The target is a putative pterin-4-alpha-carbinolamine dehydratase from bacteria, and the sequence used here may be one domain of the protein. The site is a largely helical surface, formed by stretches near both ends of the chain together with neighboring loops.

Target sequence: MAERDPLTAAEVRENLAHWEGWSGDTSRISKTYQLDYYTSIEVINEVAEVAQRLQHHPDIDIRWERLHFSMTTYTAGGVVTPLDFKLVAEIERIAAAHGATTAA

The binder is an antibody Fv with the starting sequence: VH: QVQLVQSGAEVKKPGASVKVSCKASGYTFTSFAIHWVRQAPGQGLEWMGYISPNSGDAKYAQNFQDRVTMTRDTSISTAYMELSRLRSDDTAVYYCARDMFPYFEDGMDYWGQGTTVTVSS VL: DIVMSQSPSSLSASVGDRVTITCKSSQSLFYKPLGENLLAWYQQKPGKSPKLLIYWADSLESGVPDRFSGSGSGTDFTLTISSLQPEDFATYYCQQYKKGSTFGQGTKLEIK

Computed backbone of the complex, before any changes:
Amino acid sequence: MAERDPLTAAEVRENLAHWEGWSGDTSRISKTYQLDYYTSIEVINEVAEVAQRLQHHPDIDIRWERLHFSMTTYTAGGVVTPLDFKLVAEIERIAAAHGATTAA
Amino acid sequence: QVQLVQSGAEVKKPGASVKVSCKASGYTFTSFAIHWVRQAPGQGLEWMGYISPNSGDAKYAQNFQDRVTMTRDTSISTAYMELSRLRSDDTAVYYCARDMFPYFEDGMDYWGQGTTVTVSS
Amino acid sequence: DIVMSQSPSSLSASVGDRVTITCKSSQSLFYKPLGENLLAWYQQKPGKSPKLLIYWADSLESGVPDRFSGSGSGTDFTLTISSLQPEDFATYYCQQYKKGSTFGQGTKLEIK
């Protein structure tokens, strides 16, 4: 229930400070990883499993060796919520396990 | 597959030191902290601290602060825990375990097999 | 330090039973930036390493059967096994990770 409550600008900034390479505002947060194309496909599949369990799905864009995740909580009016940051944590766990780096 | 393999059992006398190793494989070693947890015979789990393999910074539980040193060698993906001035009540199984998330202190998703350290005169 | 108290210290049950184990912390484990409580549950069988079951108080770790569930918030937490299986006889530990880490003293689940 509280996980879909909108975060304030200060809460979003504080939360983003914990997650290297994530940026955004109260509307949307995102990150791009540098990762081999075929390894990126493995990451996408693992993220999809987690997203299904959370009932919360990121926007995913892959362009060769750049893997981009972007998210907002549409059901809360297109704003960032704790649920978006839970998804960040799970993506970071998966990406780190596969050796992903932050893209420039 | 993620795997943590620990060094073999040790028998020590009171006052000695022990250094237990934990070799990681199957993941990017520098991305996840390594915790150390011990368990005395018939007792529960006791957290000793963790080390960040990327920075080498460690945080120790208060009860171990003055006797424990945690280090790592990133070239061989290995973490170490050294406990000095051993006492008979340090007899325990010592586990290494991987933090489940980068950047945060969290639960421990993969554990080593444990290293039995026996301290007796 | 945050003190963790588990109850009961031991429990006898039969295959098929619904089992609950409780864990109480001396301070709130709620972490607002994630909207989660920083508590984990572990299973340990004799001679084996602990196995992570639950993180963030109610999130099931990958590969853990869905008969395991976690609930609670703040200072009061519960691990539930909905229909006990023979392989579930073990010792269970809660762990807080909000300030350093502290384990509960464990709950031994034995066959009746």
């Amino acid at each position: 229930m509280a996980e879909r409550d909108p975060l304030t600008a200060a809460e979003v900034r504080e939360n983003l400070a914990h997650w290297e390479g994530w940026s955004g505002d109260t509307s949307r947060i995102s990150k791009t990883y540098q990762l081999d194309y075929y390894t990126s496909i493995e990451v996408i599949n693992e993220v999809a499993e987690v997203a299904q369990r959370l009932q919360h799905h990121p926007d995913i864009d892959i362009r060769w060796e750049r893997l981009h995740f972007s998210m907002t909580t549409y059901t809360a009016g297109g704003v960032v919520t704790p649920l978006d940051f839970k998804l960040v944590a799970e993506i970071e766990r998966i990406a780190a396990a596969h050796g992903a780096t932050t893209a420039a | 597959q993620v795997q943590l393999v620990q060094s073999g059992a040790e028998v020590k006398k009171p006052g000695a030191s022990v250094k237990v190793s934990c070799k990681a494989s199957g993941y990017t070693f520098t991305s996840f902290a390594i915790h150390w947890v011990r368990q005395a015979p018939g007792q529960g789990l006791e957290w000793m601290g963790y080390i960040s393999p990327n920075s080498g910074d460690a945080k120790y539980a208060q009860n171990f602060q003055d006797r424990v040193t945690m280090t790592r060698d990133t070239s061989i993906s290995t973490a170490y825990m050294e406990l000095s001035r051993l006492r008979s009540d340090d007899t325990a199984v010592y586990y290494c375990a991987r933090d489940m998330f980068p950047y945060f202190e969290d639960g421990m998703d993969y554990w080593g097999q444990g290293t039995t350290v026996t301290v007796s005169s | 330090d945050i003190v963790m108290s588990q109850s009961p210290s031991s429990l006898s049950a039969s295959v098929g039973d619904r089992v609950t184990i409780t864990c109480k912390s001396s301070q709130s484990l709620f972490y607002k930036p994630l909207g989660e409580n920083l508590l984990a549950w572990y299973q340990q069988k004799p001679g084996k390493s602990p196995k992570l079951l639950i993180y963030w108080a109610d999130s099931l770790e990958s590969g853990v059967p869905d008969r395991f569930s976690g609930s609670g918030s703040g200072t009061d937490f519960t691990l539930t096994i909905s229909s006990l299986q023979p392989e579930d006889f073990a010792t269970y530990y809660c762990q807080q990770y909000k300030k350093g880490s502290t384990f509960g003293q464990g709950t031994k689940l034995e066959i009746k």

Binder residues are marked HC (heavy chain) or LC (light chain) and numbered sequentially along each chain. On the target, the site includes the N-terminal loop, a helix bearing Glu11, Glu14, Asn15 and His18, the adjoining Trp19 and Glu20, and a helical face running from Pro82 to Ala96. Every structure and binding outcome described here is computed rather than measured. Each mutant is compared with the reference, the best design so far, which at first is the starting Fv.

The first mutant carries LC E61R, in CDR-L2, and predicted affinity falls. In the reference, LC Glu61 forms a salt bridge with target Arg93. The mutant cannot be placed on the target with confidence, so its contacts are unknown. A likely explanation is that reversing the charge replaces an attraction with a repulsion between two arginines.

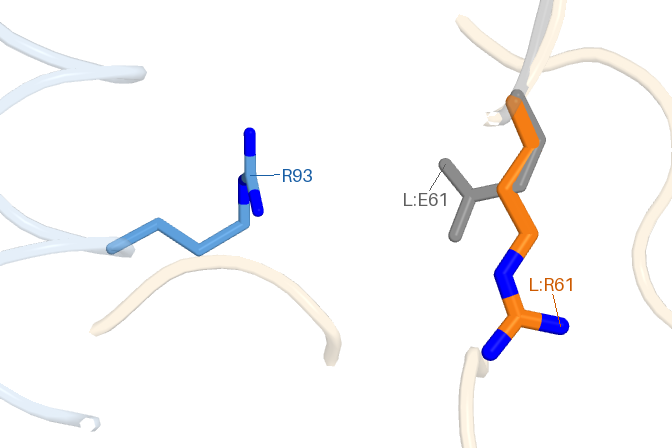
LC E61R beside target Arg93, with the old side chain in gray, the new one in orange and the target in blue. Throughout, dashed lines are the polar contacts of just the one model drawn; the text counts only contacts that most of the models share.

With LC P33L, in CDR-L1, predicted affinity rises sharply. The proline contributes a backbone hydrogen bond to target Asn15. Leucine keeps that bond and also lies against target Glu11, Glu14 and Asn15. Although these residues have polar tips, their methylene groups offer a surface for a nonpolar side chain, and covering it probably accounts for the gain. This mutant becomes the reference.

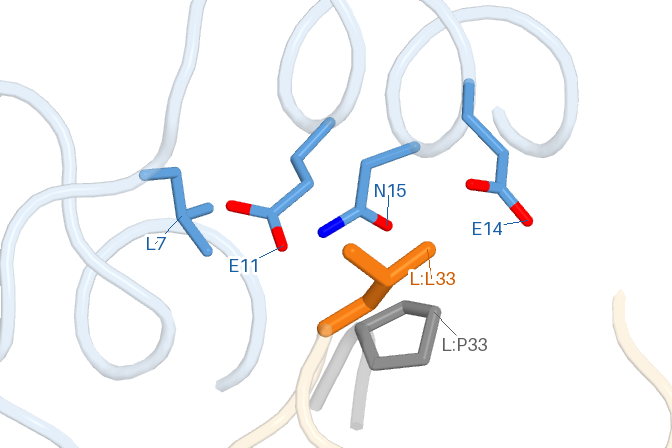
LC P33L with target Leu7, Glu11, Glu14 and Asn15.

The mutant LC W56Q, in CDR-L2, is expected to be a much weaker binder. The tryptophan rests on target Lys86, Ala89 and Glu90, whereas the glutamine mutant yields no reliable model of the complex. An indole ring can span adjacent turns of a helix, which a narrow, flexible amide is presumably unable to match.

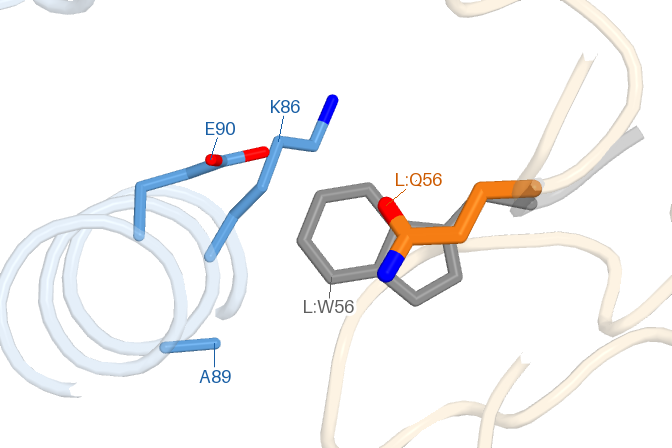
LC W56Q with target Lys86, Ala89 and Glu90.

Predicted affinity increases with LC K32R, in CDR-L1. Lysine already lies against target Glu11 and forms a salt bridge with it. Arginine preserves both interactions and adds a hydrogen bond to the backbone of target Pro6, plausibly because its guanidinium group can donate bonds in several directions. Elsewhere, HC Arg98 is no longer close to the like-charged target Arg93, which may also help. The mutation joins LC P33L in the reference.

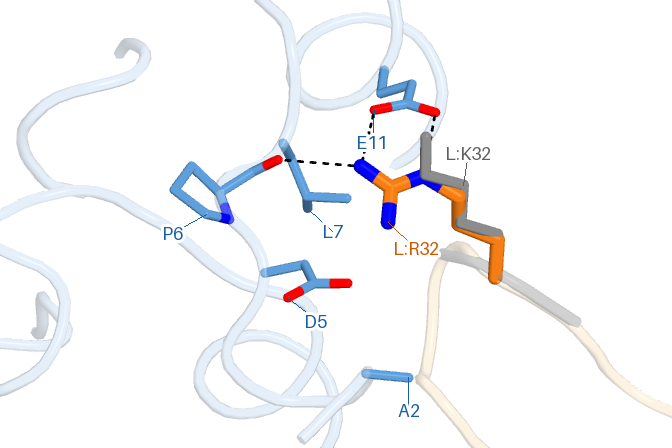
LC K32R with target Ala2, Asp5, Pro6, Leu7 and Glu11.

In the same loop, LC L34I is computed to be unfavorable. Leucine touches both Phe85 and Lys86 of the target, but isoleucine reaches only Phe85. The two side chains are equal in size and similarly hydrophobic, so the loss appears to come from shape, as isoleucine branches closer to the backbone.

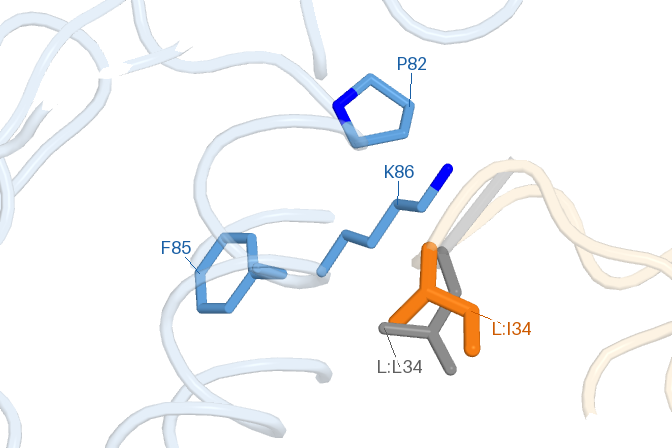
LC L34I with target Pro82, Phe85 and Lys86.

Predicted affinity decreases with the framework mutation LC Y55N. Tyrosine sits against target Glu90 and hydrogen bonds to it, while asparagine makes no consistent contact with the target. The neighboring LC Trp56 loses its own contact with Glu90 as well. Asparagine can form hydrogen bonds, but it is probably too short to offer one here.

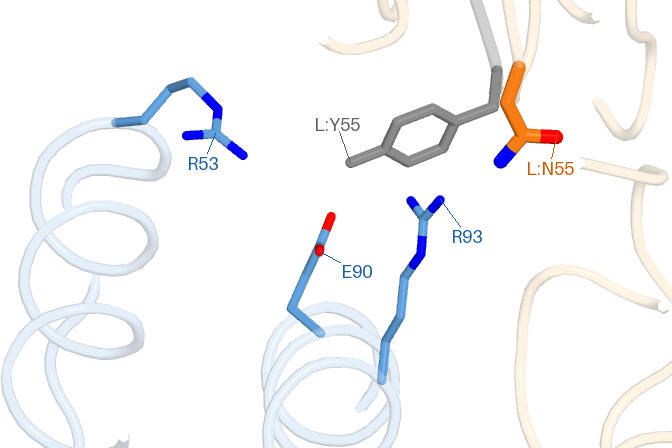
LC Y55N with target Arg53, Glu90 and Arg93.

HC F104V, in CDR-H3, leaves predicted affinity about the same. Phenylalanine contacts target His18 and Trp19, and valine retains only Trp19. This suggests that the ring's contact with His18 adds little and that a smaller hydrophobic group can serve. With no clear gain, the reference keeps phenylalanine.

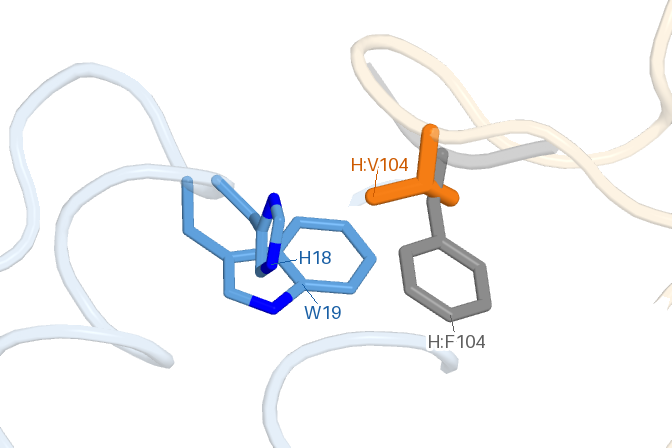
HC F104V with target His18 and Trp19.

For LC L34W, predicted affinity falls steeply. In place of leucine's contacts with target Phe85 and Lys86, tryptophan meets target Trp19, Phe85 and Ala89 and hydrogen bonds to Asn15. Meanwhile, HC Tyr103 stops resting against target Glu20, and HC Arg98 comes close to target Arg93 again. The bulky ring may gain its new contacts by disturbing the fit elsewhere, a reminder to judge a mutation across the whole interface.

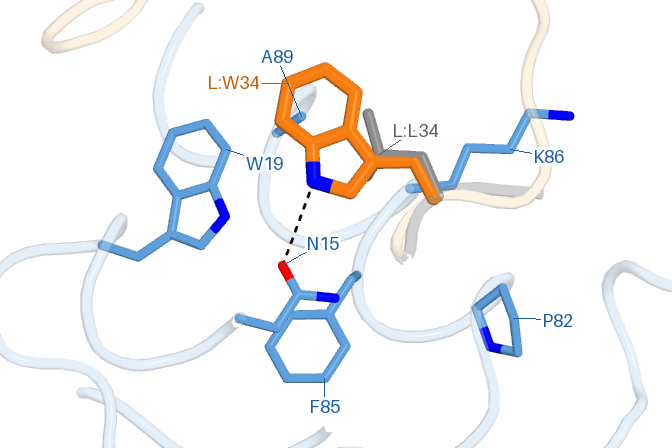
LC L34W with target Asn15, Trp19, Phe85, Lys86 and Ala89.

LC R32N is expected to give a weaker binder. Asparagine still hydrogen bonds to target Glu11, but it gives up arginine's salt bridge and close packing there, along with the bond to the backbone of target Pro6. The like charges of HC Arg98 and target Arg93 also draw together. Taken with the lysine result, this implies that both positive charge and reach matter at this position.

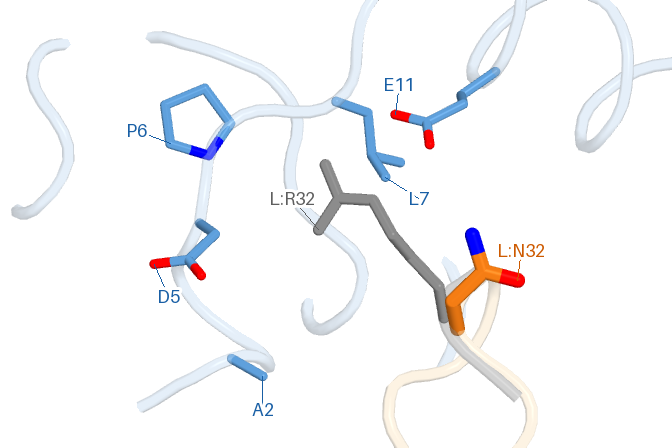
LC R32N with target Ala2, Asp5, Pro6, Leu7 and Glu11.

The CDR-L1 mutation LC G35N is computed to be roughly neutral. Glycine only grazes target Glu3 and Pro82, whereas asparagine settles against both and against Ala2. At the same time, LC Arg32 loses its packing against target Glu11, and LC Glu36 is no longer near the like-charged target Glu3. The gains and losses may cancel, and the mutation is not carried forward.

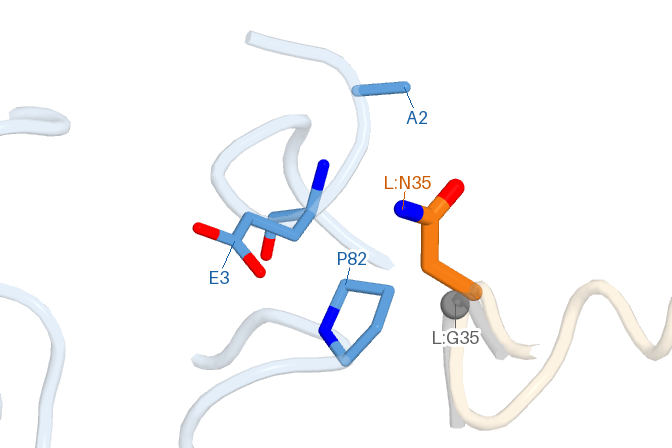
LC G35N with target Ala2, Glu3 and Pro82.

With HC P102N, in CDR-H3, predicted affinity decreases greatly. Proline lies against target Glu92, but asparagine contacts target Trp19 instead. The effect spreads along the loop: HC Tyr103 loses both its hydrogen bond and its packing with target Glu20, and HC Phe104 parts from Trp19. Proline restricts the backbone, so it probably holds these aromatic neighbors in position.

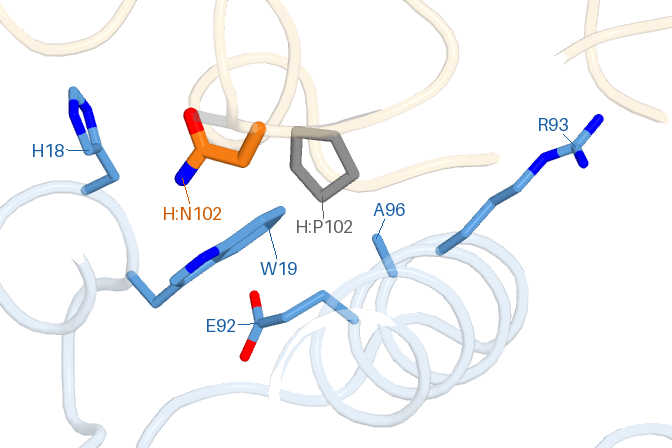
HC P102N with target His18, Trp19, Glu92, Arg93 and Ala96.

At the same position, HC P102I is computed to be strongly unfavorable. No dependable arrangement of the complex emerges, leaving nothing to compare with proline's contact with target Glu92. Since neither a polar nor a hydrophobic replacement serves, the ring's influence on loop shape seems more important than its nonpolar character.

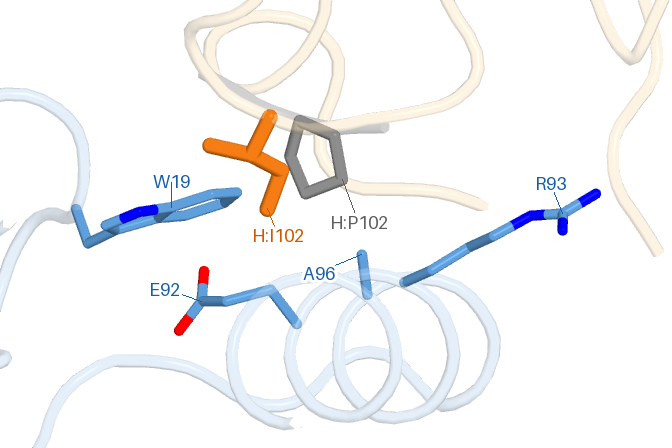
HC P102I with target Trp19, Glu92, Arg93 and Ala96.

Predicted affinity falls markedly for LC W56I. The reference tryptophan covers target Lys86, Ala89 and Glu90, while the way the mutant would sit on the target is uncertain. Hydrophobicity alone appears insufficient here, perhaps because a compact, branched side chain lacks the broad face of an indole.

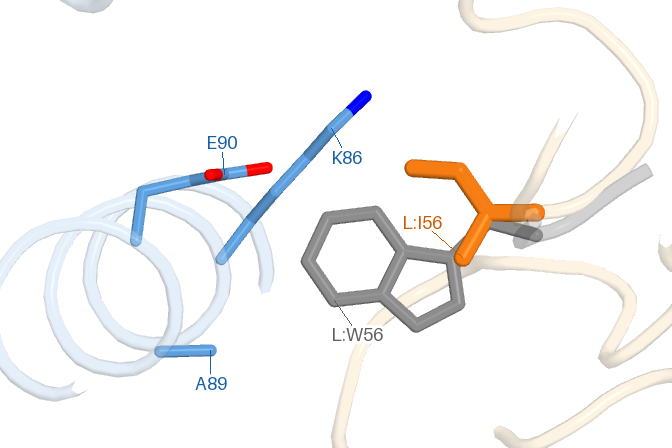
LC W56I with target Lys86, Ala89 and Glu90.

HC D109I, in CDR-H3, produces essentially no change in predicted affinity. Aspartate forms a salt bridge with target Arg93, which isoleucine scarcely reaches. The backbone hydrogen bond from HC Met100 to Arg93 disappears too, as does the contact between LC Trp56 and target Glu90. However, LC Tyr55 gains a hydrogen bond to Arg93, so a change of partners may partly compensate. The reference retains aspartate.

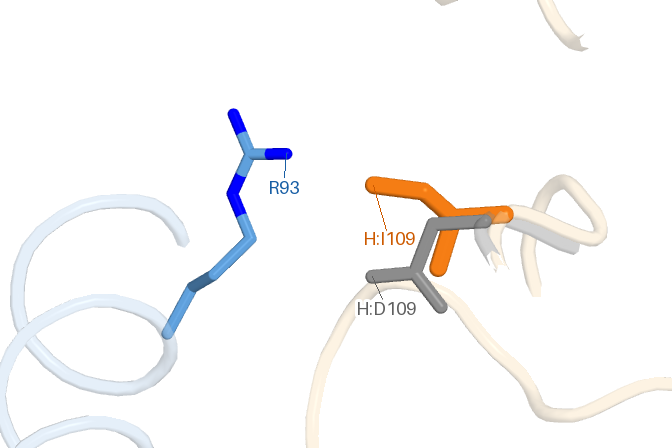
HC D109I with target Arg93.

The mutant LC G35A is expected to be a stronger binder. Where glycine makes only glancing contact with target Glu3 and Pro82, alanine fits against Ala2, Glu3 and Pro82. Asparagine reaches the same residues, but alanine does so with no contact lost elsewhere. Its methyl group probably fills a small gap without displacing the rest of the loop. The mutation is added to the reference, alongside LC K32R and P33L.

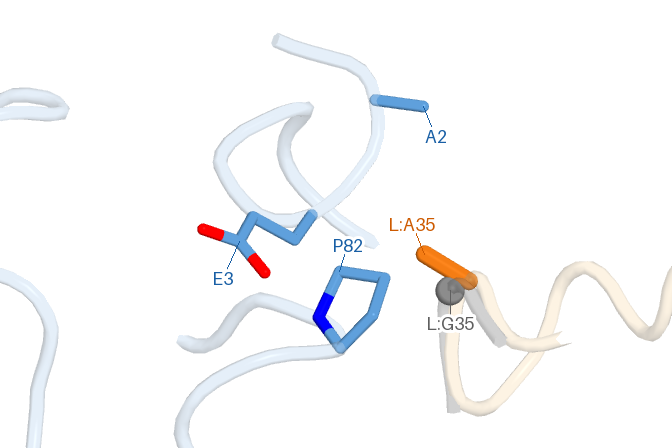
LC G35A with target Ala2, Glu3 and Pro82.

When LC A35H is introduced, predicted affinity decreases. Histidine touches target Ala2, Glu3 and Pro82 just as alanine does, and HC Pro102 gains a contact with target Arg93. The contacts therefore do not explain the result. One possibility, consistent with the asparagine mutant, is that a larger polar group pays a cost here that a methyl group avoids.

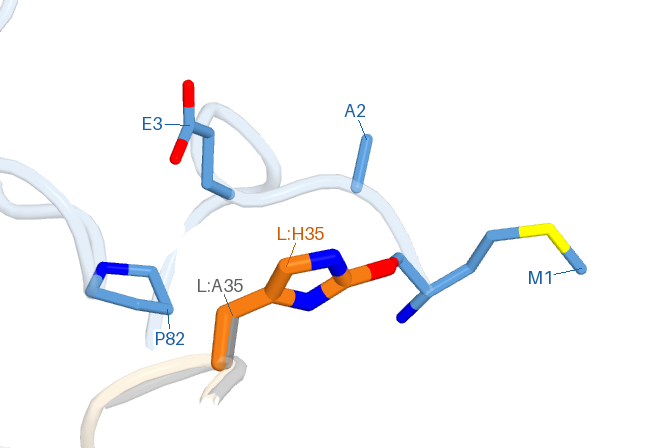
LC A35H with target Met1, Ala2, Glu3 and Pro82.

LC L34Q is computed to be unfavorable. Glutamine keeps leucine's contact with target Phe85 but loses the one with Lys86, and the adjacent LC Ala35 separates from target Ala2. A polar amide is probably a poorer match for an aromatic ring and the hydrocarbon stem of a lysine. Isoleucine, tryptophan and glutamine all lose the Lys86 contact, which points to a specific fit for leucine.

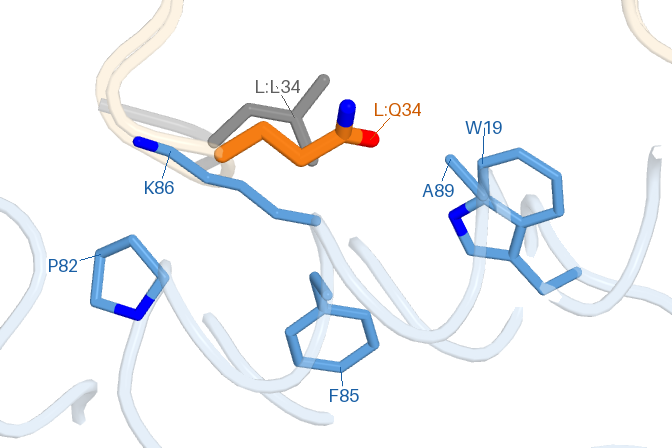
LC L34Q with target Trp19, Pro82, Phe85, Lys86 and Ala89.

With LC W56Y, predicted affinity falls sharply. In the current reference, tryptophan lies on target Lys86 and Ala89. Tyrosine merely brushes Ala89, and HC Arg98 again approaches target Arg93. Even an aromatic replacement thus seems unable to supply the coverage of the fused rings, in agreement with the glutamine and isoleucine mutants.

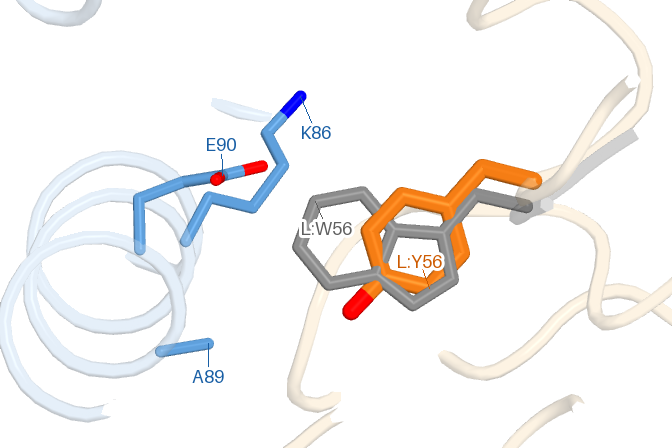
LC W56Y with target Lys86, Ala89 and Glu90.

The best design overall combines LC K32R, P33L and G35A, all in CDR-L1. It is expected to be a much stronger binder than the starting Fv, and its interface is modelled with confidence.

Final sequence: VH: QVQLVQSGAEVKKPGASVKVSCKASGYTFTSFAIHWVRQAPGQGLEWMGYISPNSGDAKYAQNFQDRVTMTRDTSISTAYMELSRLRSDDTAVYYCARDMFPYFEDGMDYWGQGTTVTVSS VL: DIVMSQSPSSLSASVGDRVTITCKSSQSLFYRLLAENLLAWYQQKPGKSPKLLIYWADSLESGVPDRFSGSGSGTDFTLTISSLQPEDFATYYCQQYKKGSTFGQGTKLEIK

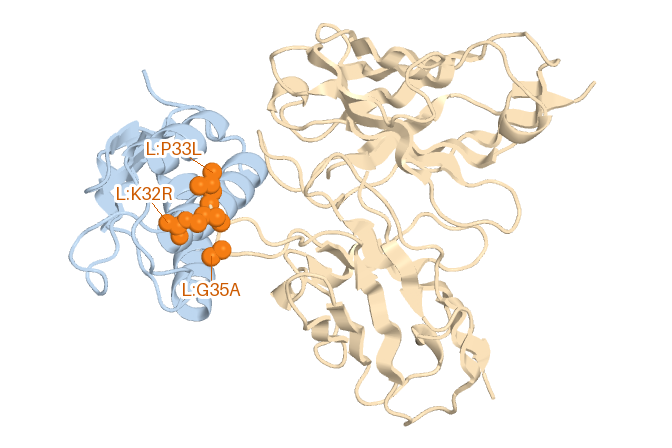
The final complex, with the target in pale blue, the binder in pale orange and the side chains changed by LC K32R, P33L and G35A as orange spheres.

Against this target, the predictions favor a CDR-L1 closely fitted to the surface. They prefer arginine at LC 32, long and positive enough to engage both target Glu11 and the Pro6 backbone, and leucine at LC 33 to cover the helix around target Glu14 and Asn15. At LC 34 they favor the particular shape of leucine against target Phe85 and Lys86, and at LC 35 a small alanine between the target's N-terminus and Pro82.

Along the target's C-terminal helical face, the predictions call for the broad ring of LC Trp56 over Lys86 and Ala89, a long hydrogen bond donor such as LC Tyr55 for Glu90, and the negative charge of LC Glu61 beside Arg93. In CDR-H3 they favor the rigid HC Pro102, which appears to align its neighbors with target Trp19 and Glu20. HC 104 and HC 109 look more tolerant, although only one replacement is examined at each.

The changes to avoid, by these predictions, are a positive charge facing target Arg93, smaller side chains at LC 55 or 56, a short neutral residue at LC 32, and loss of the CDR-H3 proline. Extra bulk or polarity at LC 34 and 35 is also disfavored, even where it keeps or adds local contacts.